# Side-chain swaps in a minibinder against a cupin domain

The target is a cupin type-2 domain-containing protein, and the sequence used may be a single domain of it. The site considered here spans helices, strands and loops, and mixes charged side chains with aromatic and aliphatic ones.

Target sequence: MTSTAELTYDNSNLEEFTDSLVLTRDSRYEDWDTLNFQTKAGDQFARAQIRYVGSGATGNHDTDSRTIQSRGFTFSNMLLPAGAEGPEHTHNDVEEAFFVLEGEVDVSVHRGTDVVTRTLGYRDMIVVPAGVPRSLKNNTDKPALFCVIIGAQKPEIPTYPETSAMYGITRD

Starting minibinder, 77 residues: MLSEEEFERLAEIVREALEEAKETGRDFEEILRERGVSDEDAEILAEPYKVYAPYPPGSSLGFAEFLVRQYQKKRAQ

Folding the sequences together gives this model.
């Protein structure tokens, strides 16, 4: 059995090549560890990433052998527990989109201490431009699940403005 | 509230139980009981496991710590 990284459209069996393009839900796993360093700033930041394409803005682009690599984007799901948050952060190099599959998530757009919040539910989406600080919160008593799409193969790790609970905290 | 030492001890027990459940397919709550967790505590720990594991968790310390934090919140009510 050959690795999917070695299959090409021009030179591979078409069934094998096609299989290399497909990831099933059952082949994914909840990663509660990659973002766990953020719990240094508060327990509310514990959440899971479920990766399909690339590794997101985590700095782990070459170490996750279970994802498909794309030159154009990353794609994952985020499982955001009841009451949990994604800390205020900025992607300076890329656009990021959230598309809600289950539950609700409040997405806040920040300009210093000036904040605007919108609640996204089933099949709602936000596209956040590069350079715009944003945060997430699940203000419900149920888990939320949403897609996270980042418009680059190897997005830079995010930065944290002084208003963020993560300011001054580094990845392990 | 658990002390830091108690939290770490329970989180390690939970992490080991998660790994055993993954490896064997056995019931997580039952494994906790076999590892010395009381019936009441095992039931409370298993509650968020049922809610937050729609995909296989990575048998990770992060998830174990999350379960212990949920347990602490429940006991404080």
């Amino acid at each position: 059995m050959t690795s999917t990284a070695e299959l090409t459209y021009d030179n591979s069996n078409l069934e094998e090549f096609t299989d290399s393009l497909v990831l099933t839900r059952d082949s994914r796993y909840e990663d509660w560890d990659t973002l766990n360093f953020q719990t240094k700033a508060g327990d509310q930041f514990a959440r899971a990433q479920i990766r399909y394409v690339g590794s997101g803005a985590t700095g782990n682009h070459d170490t996750d052998s279970r994802t498909i690599q794309s030159r154009g984007f990353t794609f994952s799901n985020m499982l955001l527990p009841a009451g949990a948050e994604g800390p205020e952060h900025t992607h300076n190099d890329v656009e990021e989109a959230f598309f809600v599959l289950e539950g609700e998530v409040d997405v806040s757009v920040h300009r210093g201490t000036d904040v605007v919040t919108r609640t996204l539910g089933y099949r709602d989406m936000i596209v956040v431009p590069a350079g715009v600080p944003r945060s997430l919160k699940n203000n419900t008593d149920k888990p939320a699940l949403f897609c996270v799409i980042i418009g680059a193969q190897k997005p830079e790790i995010p930065t944290y403005p002084e208003t963020s609970a993560m300011y001054g905290i580094t990845r392990d | 509230m658990l002390s830091e030492e108690e939290f770490e001890r329970l989180a390690e027990i939970v992490r080991e139980a998660l790994e055993e459940a993954k490896e064997t397919g056995r019931d997580f709550e039952e494994i906790l009981r076999e590892r010395g967790v009381s019936d009441e505590d095992a039931e409370i720990l298993a509650e968020p496991y049922k809610v937050y594991a729609p995909y296989p968790p990575g048998s990770s310390l992060g998830f174990a710590e999350f379960l212990v934090r949920q347990y602490q919140k429940k006991r404080a009510q």

Every structure and outcome here is computed, and none is confirmed by experiment. Each mutant is made from the best design so far, called the template, and compared with it. All swaps are in the binder.

## Alanine 53 to asparagine, serine 60 to tyrosine

Both swaps enlarge small loop residues, whose contacts are unknown because the starting design cannot be placed reliably on the target. The model says the pair leaves the interface about as it was. The mutant's placement is also uncertain, and the starting design remains the template.

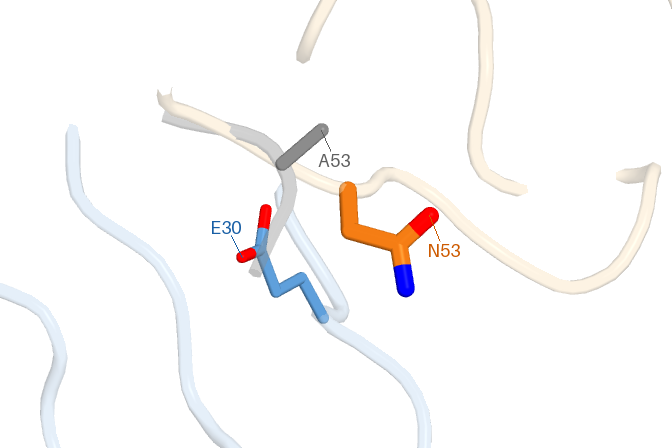
Alanine 53 to asparagine near target Glu30, with the old side chain gray, the new one orange and the target blue. Only one of the repeated predictions is pictured each time, with dashes for its possible hydrogen bonds; some don't hold up in repeat predictions, and the text doesn't count them.

## Serine 60 to glutamate, leucine 61 to histidine, glycine 62 to threonine

These residues, with no established partners, lie where the loop enters helix 4. The takeaway is that predicted binding deteriorates. No dependable pose emerges to explain why.

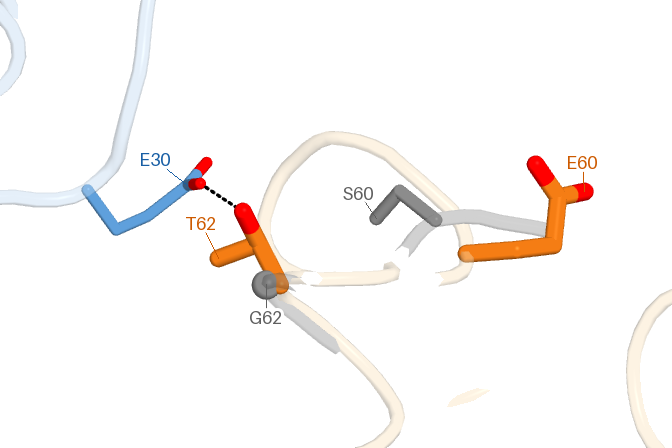
Glycine 62 to threonine and serine 60 to glutamate near target Glu30, with the template laid onto the mutant's pose.

## Tyrosine 52 to leucine, phenylalanine 66 to valine

Aromatic residues in helices 3 and 4, their contacts unknown, become smaller and aliphatic. This mutant is expected to bind less avidly than the template. Its placement is unresolved, though one or both rings may supply useful packing surface.

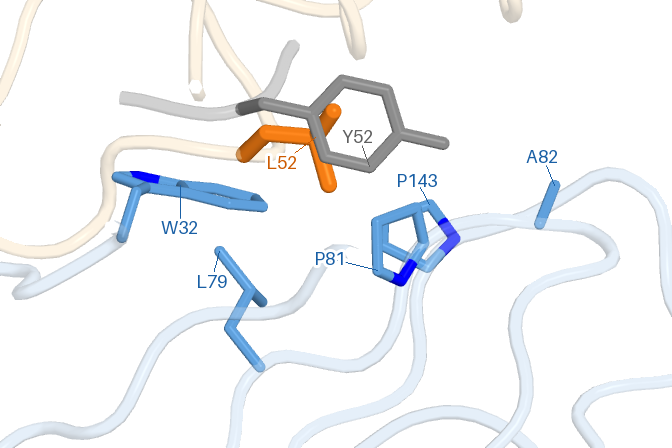
Tyrosine 52 to leucine among target Trp32, Leu79, Pro81, Ala82 and Pro143.

## Phenylalanine 66 to arginine, arginine 69 to histidine

These swaps move a positive charge along helix 4, between positions without assigned contacts. The computed verdict is a loss. Putting a charge in place of a hydrophobic ring may be costly, but there is no trustworthy pose to confirm this.

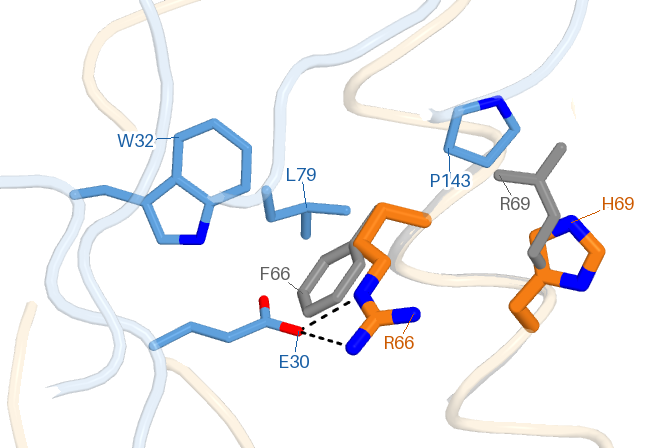
Phenylalanine 66 to arginine and arginine 69 to histidine near target Glu30, Trp32, Leu79 and Pro143, with the template laid onto the mutant's pose.

## Tyrosine 52 to lysine, proline 56 to phenylalanine, leucine 61 to arginine

Helices 3 and 4 each gain a positive charge, and the loop between them loses a rigid proline. The original contacts are unknown. The model says the swaps weaken the interface. The binding geometry stays uncertain, so the cause cannot be traced.

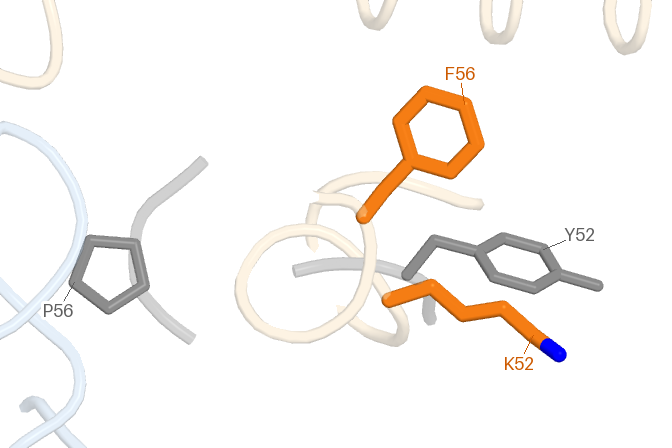
Tyrosine 52 to lysine and proline 56 to phenylalanine, with the template laid onto the mutant's pose and no target residue close enough to draw.

## Glycine 62 to arginine, glutamate 65 to alanine, phenylalanine 66 to serine

All three positions lie in helix 4 and lack known partners. The takeaway here is poorer predicted binding. Added bulk at position 62 or side-chain losses further along could be responsible, but no reliable contacts distinguish these possibilities.

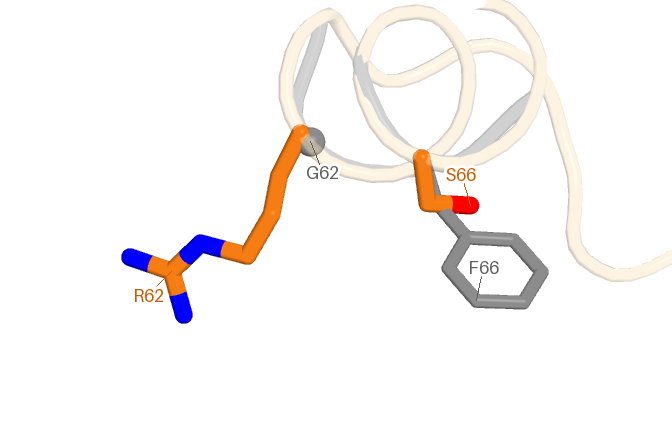
Glycine 62 to arginine and phenylalanine 66 to serine, with the template laid onto the mutant's pose and no target residue close enough to draw.

## Tyrosine 55 to isoleucine

A loop aromatic with undetermined contacts becomes a branched aliphatic residue. The mutant is predicted to bind about as avidly as the template. Its pose remains unsettled, and the swap is not kept, although the result suggests the ring is dispensable in this background.

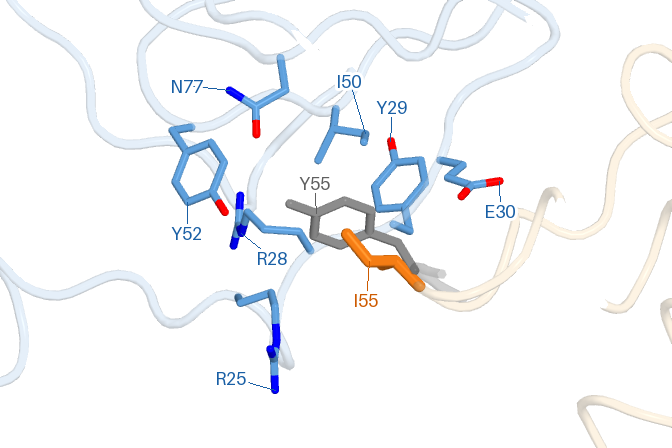
Tyrosine 55 to isoleucine among target Arg25, Arg28, Tyr29, Glu30, Ile50 and Asn77.

## Glutamate 19 to arginine, isoleucine 31 to valine

One swap reverses a charge in helix 1 and the other trims a side chain in helix 2. Neither original residue has a known target partner. The computed verdict is a gain, and this mutant becomes the template.

The binder now takes a well-defined pose, meeting the target through helix 3, helix 4 and the loop between them. Neither Arg19 nor Val31 touches the target consistently, so their contacts do not explain the gain. An indirect effect on the fold or overall charge is possible.

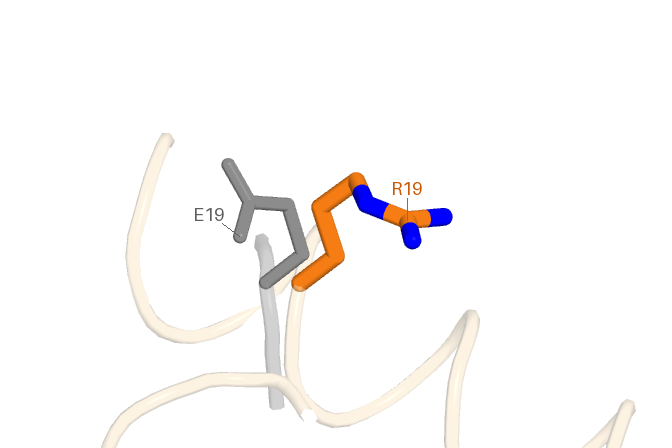
Glutamate 19 to arginine, with no target residue close enough to draw.

## Proline 54 to lysine, leucine 61 to lysine, phenylalanine 66 to glycine

Loop residue Pro54 grazes target Glu30. In helix 4, Leu61 brushes target Asp33, and Phe66 rests against target Trp32 and Pro81. The model says these swaps greatly weaken the interface. The defined pose disappears, plausibly because glycine removes the ring's packing and destabilizes the helix, though the lysines may contribute.

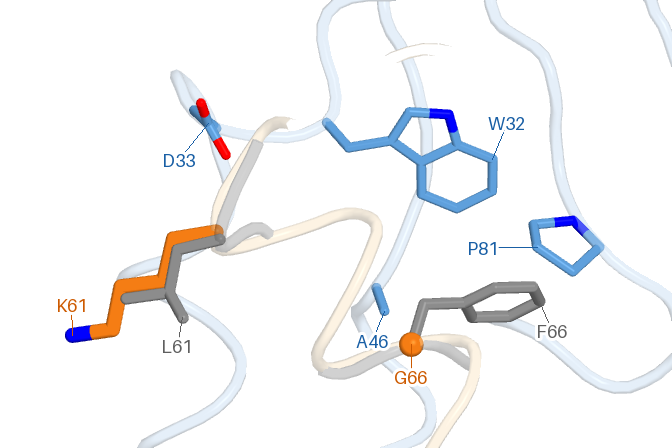
Phenylalanine 66 to glycine and leucine 61 to lysine, laid onto the template's pose near target Trp32, Asp33, Ala46 and Pro81.

## Serine 60 to methionine, phenylalanine 66 to tyrosine, arginine 69 to asparagine

Ser60 hydrogen-bonds to target Asp33, Phe66 lies against target Trp32 and Pro81, and Arg69 forms a salt bridge with target Asp43. The takeaway is that predicted binding deteriorates sharply, leaving no reliable placement. Methionine cannot reproduce serine's hydrogen bond, and tyrosine brings a hydroxyl to a nonpolar contact. Either could matter, but none of the three swaps is isolated.

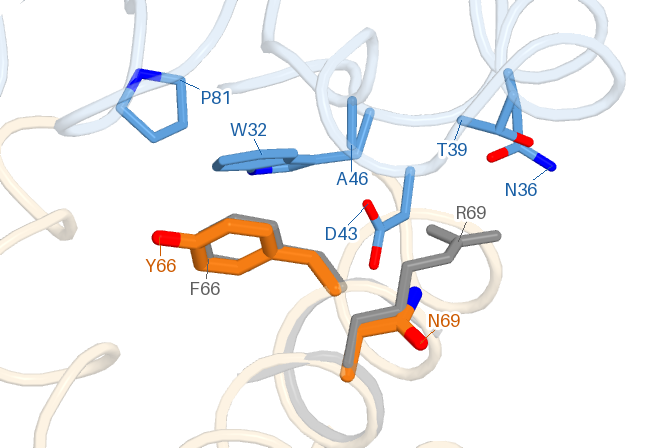
Phenylalanine 66 to tyrosine and arginine 69 to asparagine near target Trp32, Asn36, Asp43 and Pro81.

## Tyrosine 52 to tryptophan, proline 56 to glutamine, arginine 69 to lysine

Tyr52 nestles among target Trp32, Leu79, Pro81 and Pro143 and hydrogen-bonds to the backbone of target Ala82. Pro56 skims target Asp26 and Arg28 through Glu30, while Arg69 pairs with target Asp43. This mutant is expected to bind far less avidly than the template, and its pose is unresolved. Lysine preserves the charge, so a likelier cause is that tryptophan, larger and lacking the hydroxyl, fits the tyrosine's niche poorly. Losing the proline may also loosen the loop.

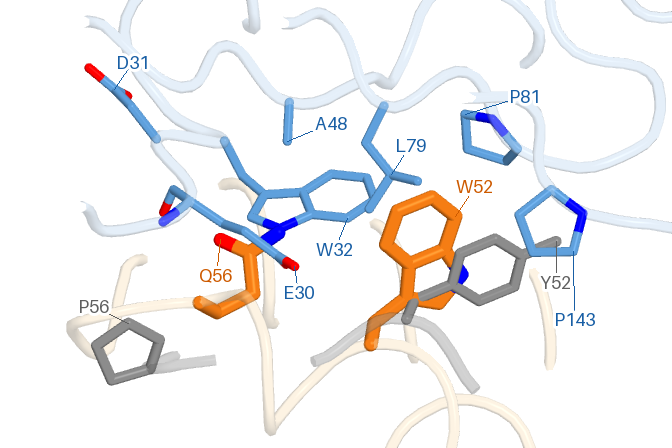
Tyrosine 52 to tryptophan and proline 56 to glutamine, laid onto the template's pose near target Glu30, Trp32, Leu79, Pro81 and Pro143.

## Phenylalanine 66 to alanine, arginine 69 to proline

These residues link helix 4 to target Trp32, Pro81 and Asp43. The computed verdict is a heavy loss. No new contacts can be assigned, but alanine probably gives up the ring's packing, and proline may distort the helix.

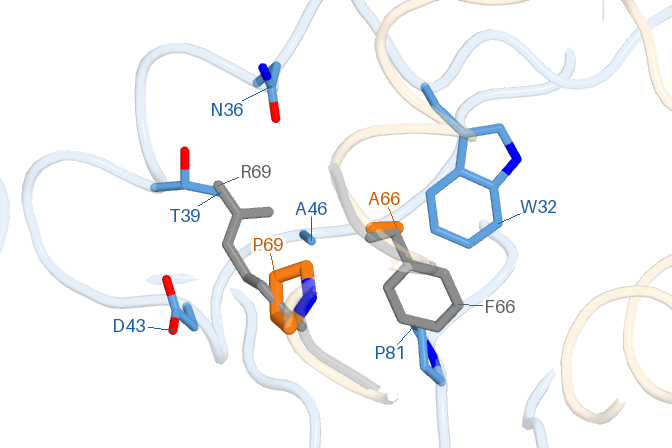
Arginine 69 to proline and phenylalanine 66 to alanine, laid onto the template's pose near target Trp32, Asp43 and Pro81.

## Phenylalanine 63 to methionine, phenylalanine 66 to tyrosine, arginine 69 to alanine

Both helix 4 phenylalanines press against target Trp32, while Arg69 reaches target Asp43. The model says the combination severely weakens the interface, and the binder loses its clear placement. Disturbed aromatic packing around target Trp32 is a reasonable inference, although the share of each swap is unknown.

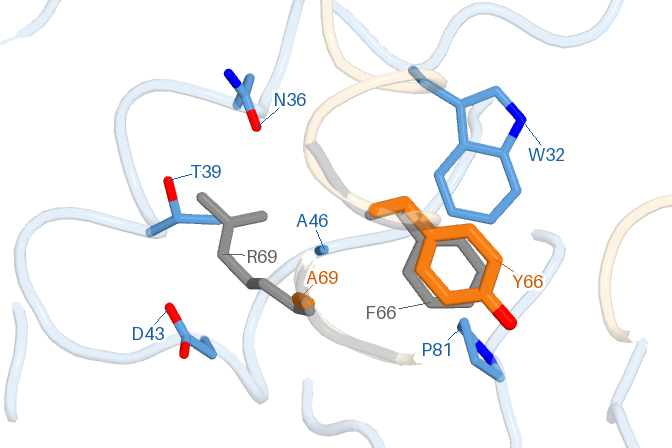
Phenylalanine 66 to tyrosine and arginine 69 to alanine, laid onto the template's pose near target Trp32, Asp43, Ala46 and Pro81.

## Alanine 53 to arginine

Ala53, in the loop, makes only glancing contact with target Glu30. The takeaway for this single swap is a steep fall in predicted binding. No dependable pose survives despite the nearby acid, which suggests that this position cannot accommodate arginine's length or charge.

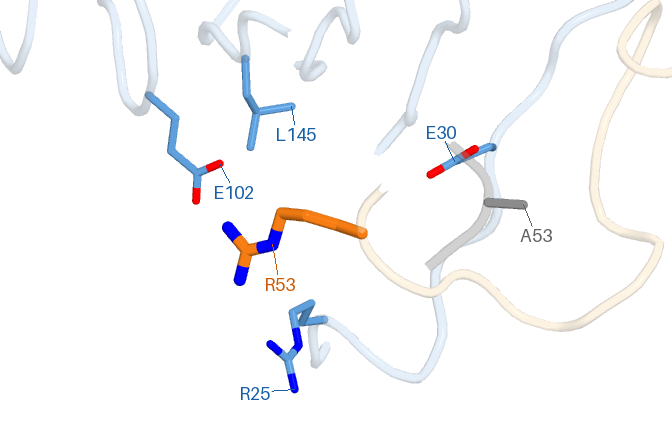
Alanine 53 to arginine, laid onto the template's pose near target Arg25, Glu30, Glu102 and Leu145.

## Proline 54 to arginine

The next loop residue, Pro54, also makes only light contact with target Glu30. This mutant is predicted to bind far more avidly than the template, and replaces it.

Arg54 forms a salt bridge with target Glu102, lies against target Leu79 and hydrogen-bonds through its backbone to target Glu30. The backbones of binder Tyr55 and Pro56 also gain bonds to that residue. The benefit probably has two sources: arginine reaches a complementary charge, and removing proline frees a backbone NH for hydrogen bonding. Lysine offered similar chemistry in an earlier losing mutant, but there it came with two other swaps, including the removal of Phe66.

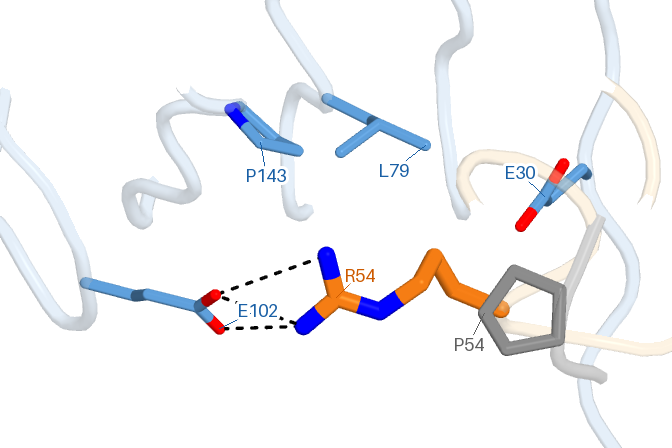
Proline 54 to arginine among target Glu30, Leu79, Glu102 and Pro143.

## Tyrosine 52 to valine, arginine 54 to histidine

Tyr52 occupies the hydrophobic patch beside target Trp32, and Arg54 bridges to target Glu102. The computed verdict is a large loss, with no settled pose. Valine is probably too small to cover the patch, while histidine, shorter and mostly neutral, is unlikely to maintain the salt bridge.

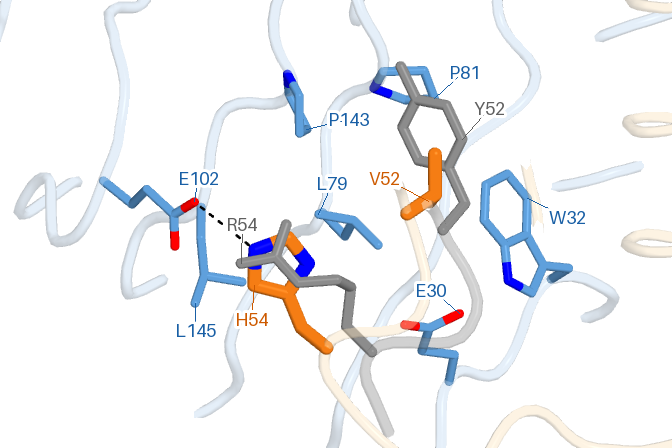
Arginine 54 to histidine and tyrosine 52 to valine near target Glu30, Trp32, Leu79, Pro81 and Glu102.

## Tyrosine 55 to isoleucine, leucine 61 to glutamate, arginine 69 to asparagine

Tyr55 contacts target Arg25, Arg28, Tyr29, Glu30 and Ile50 and hydrogen-bonds to target Asn77. Leu61 grazes target Asp33, and Arg69 meets target Thr39 and pairs with target Asp43. The model says these swaps greatly strengthen the interface, and all three enter the template.

Ile55 retains packing against target Arg25 and Arg28 and the backbone bond to target Glu30. Glu61 bonds through its backbone to target Asp33. Asn69 rests against target Asp43, whose salt bridge passes to binder Lys73. Elsewhere, binder Pro57 gains contact with target Trp32 and binder Phe66 with target Ala46, while binder Pro56 loses its backbone bond.

The interface seems to settle into a better overall fit, and no single swap can be credited. Ile55 alone was neutral in the starting design, and Asn69 also appeared in a losing mutant.

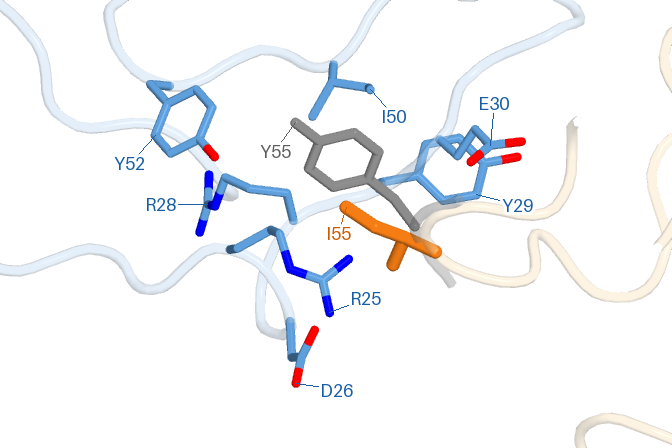
Tyrosine 55 to isoleucine among target Arg25, Asp26, Arg28, Tyr29, Glu30 and Ile50.

## Glutamate 65 to asparagine, phenylalanine 66 to leucine, lysine 73 to isoleucine

Along helix 4, Glu65 hydrogen-bonds to target Asn36, Phe66 covers target Trp32, Ala46 and Pro81, and Lys73 pairs with target Asp43. The takeaway is that predicted binding deteriorates greatly. Asn65 and Ile73 make no lasting target contact, and Leu66 reaches only target Trp32. A new hydrogen bond from binder Asn69 to target Asp43 apparently cannot offset these combined losses.

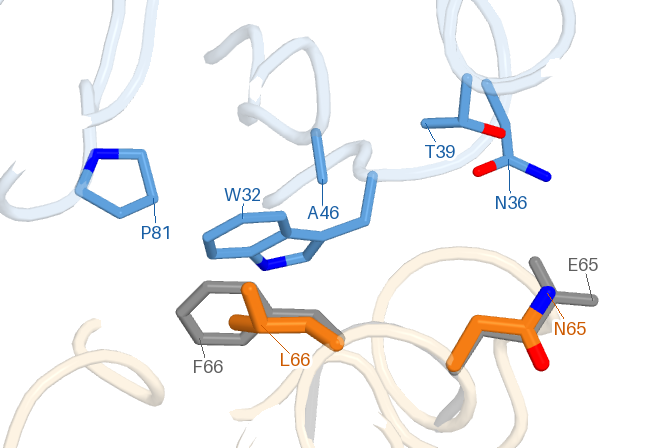
Phenylalanine 66 to leucine and glutamate 65 to asparagine near target Trp32, Asn36, Thr39, Ala46 and Pro81.

## The final design and what the target favors

The best design carries glutamate 19 to arginine, isoleucine 31 to valine, proline 54 to arginine, tyrosine 55 to isoleucine, leucine 61 to glutamate and arginine 69 to asparagine. It is predicted to bind far better than the starting design, with a confidently modelled interface.

Final sequence: MLSEEEFERLAEIVREALREAKETGRDFEEVLRERGVSDEDAEILAEPYKVYARIPPGSSEGFAEFLVNQYQKKRAQ

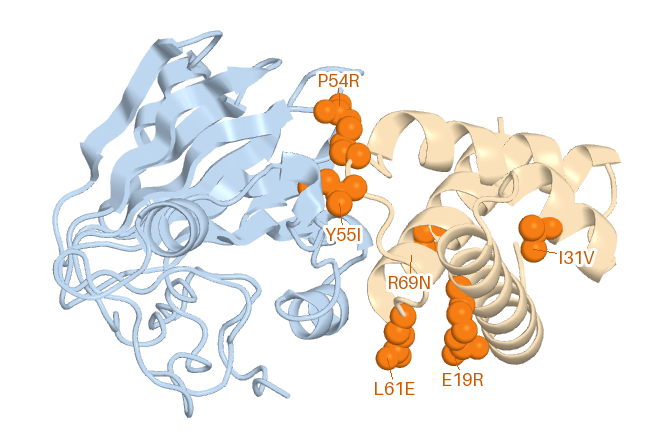
The final complex, with the target pale blue, the binder pale orange and side chains that differ from the start as orange spheres.

The predictions favor an aromatic cluster around target Trp32, built from binder Tyr52, Phe63 and Phe66 and flanked by Pro57. Tyrosine suits position 52 because it can both cover the patch formed by target Leu79, Pro81 and Pro143 and bond to the backbone of target Ala82. In the loop, arginine is favored at position 54 to reach target Glu102, and isoleucine suffices at 55.

Polar contacts complete the modelled interface. The backbone at binder positions 54 and 55 bonds to target Glu30, while Ser60 and the backbone at 61 and 62 engage target Asp33. Further along helix 4, Glu65 meets target Asn36, and Lys73 supplies a positive charge opposite target Asp43.

The predictions argue against arginine at position 53 and against replacing Tyr52 or Phe66. Every mutant that changes either ring fares worse, even with a conservative replacement, although each of those mutants also carries other swaps.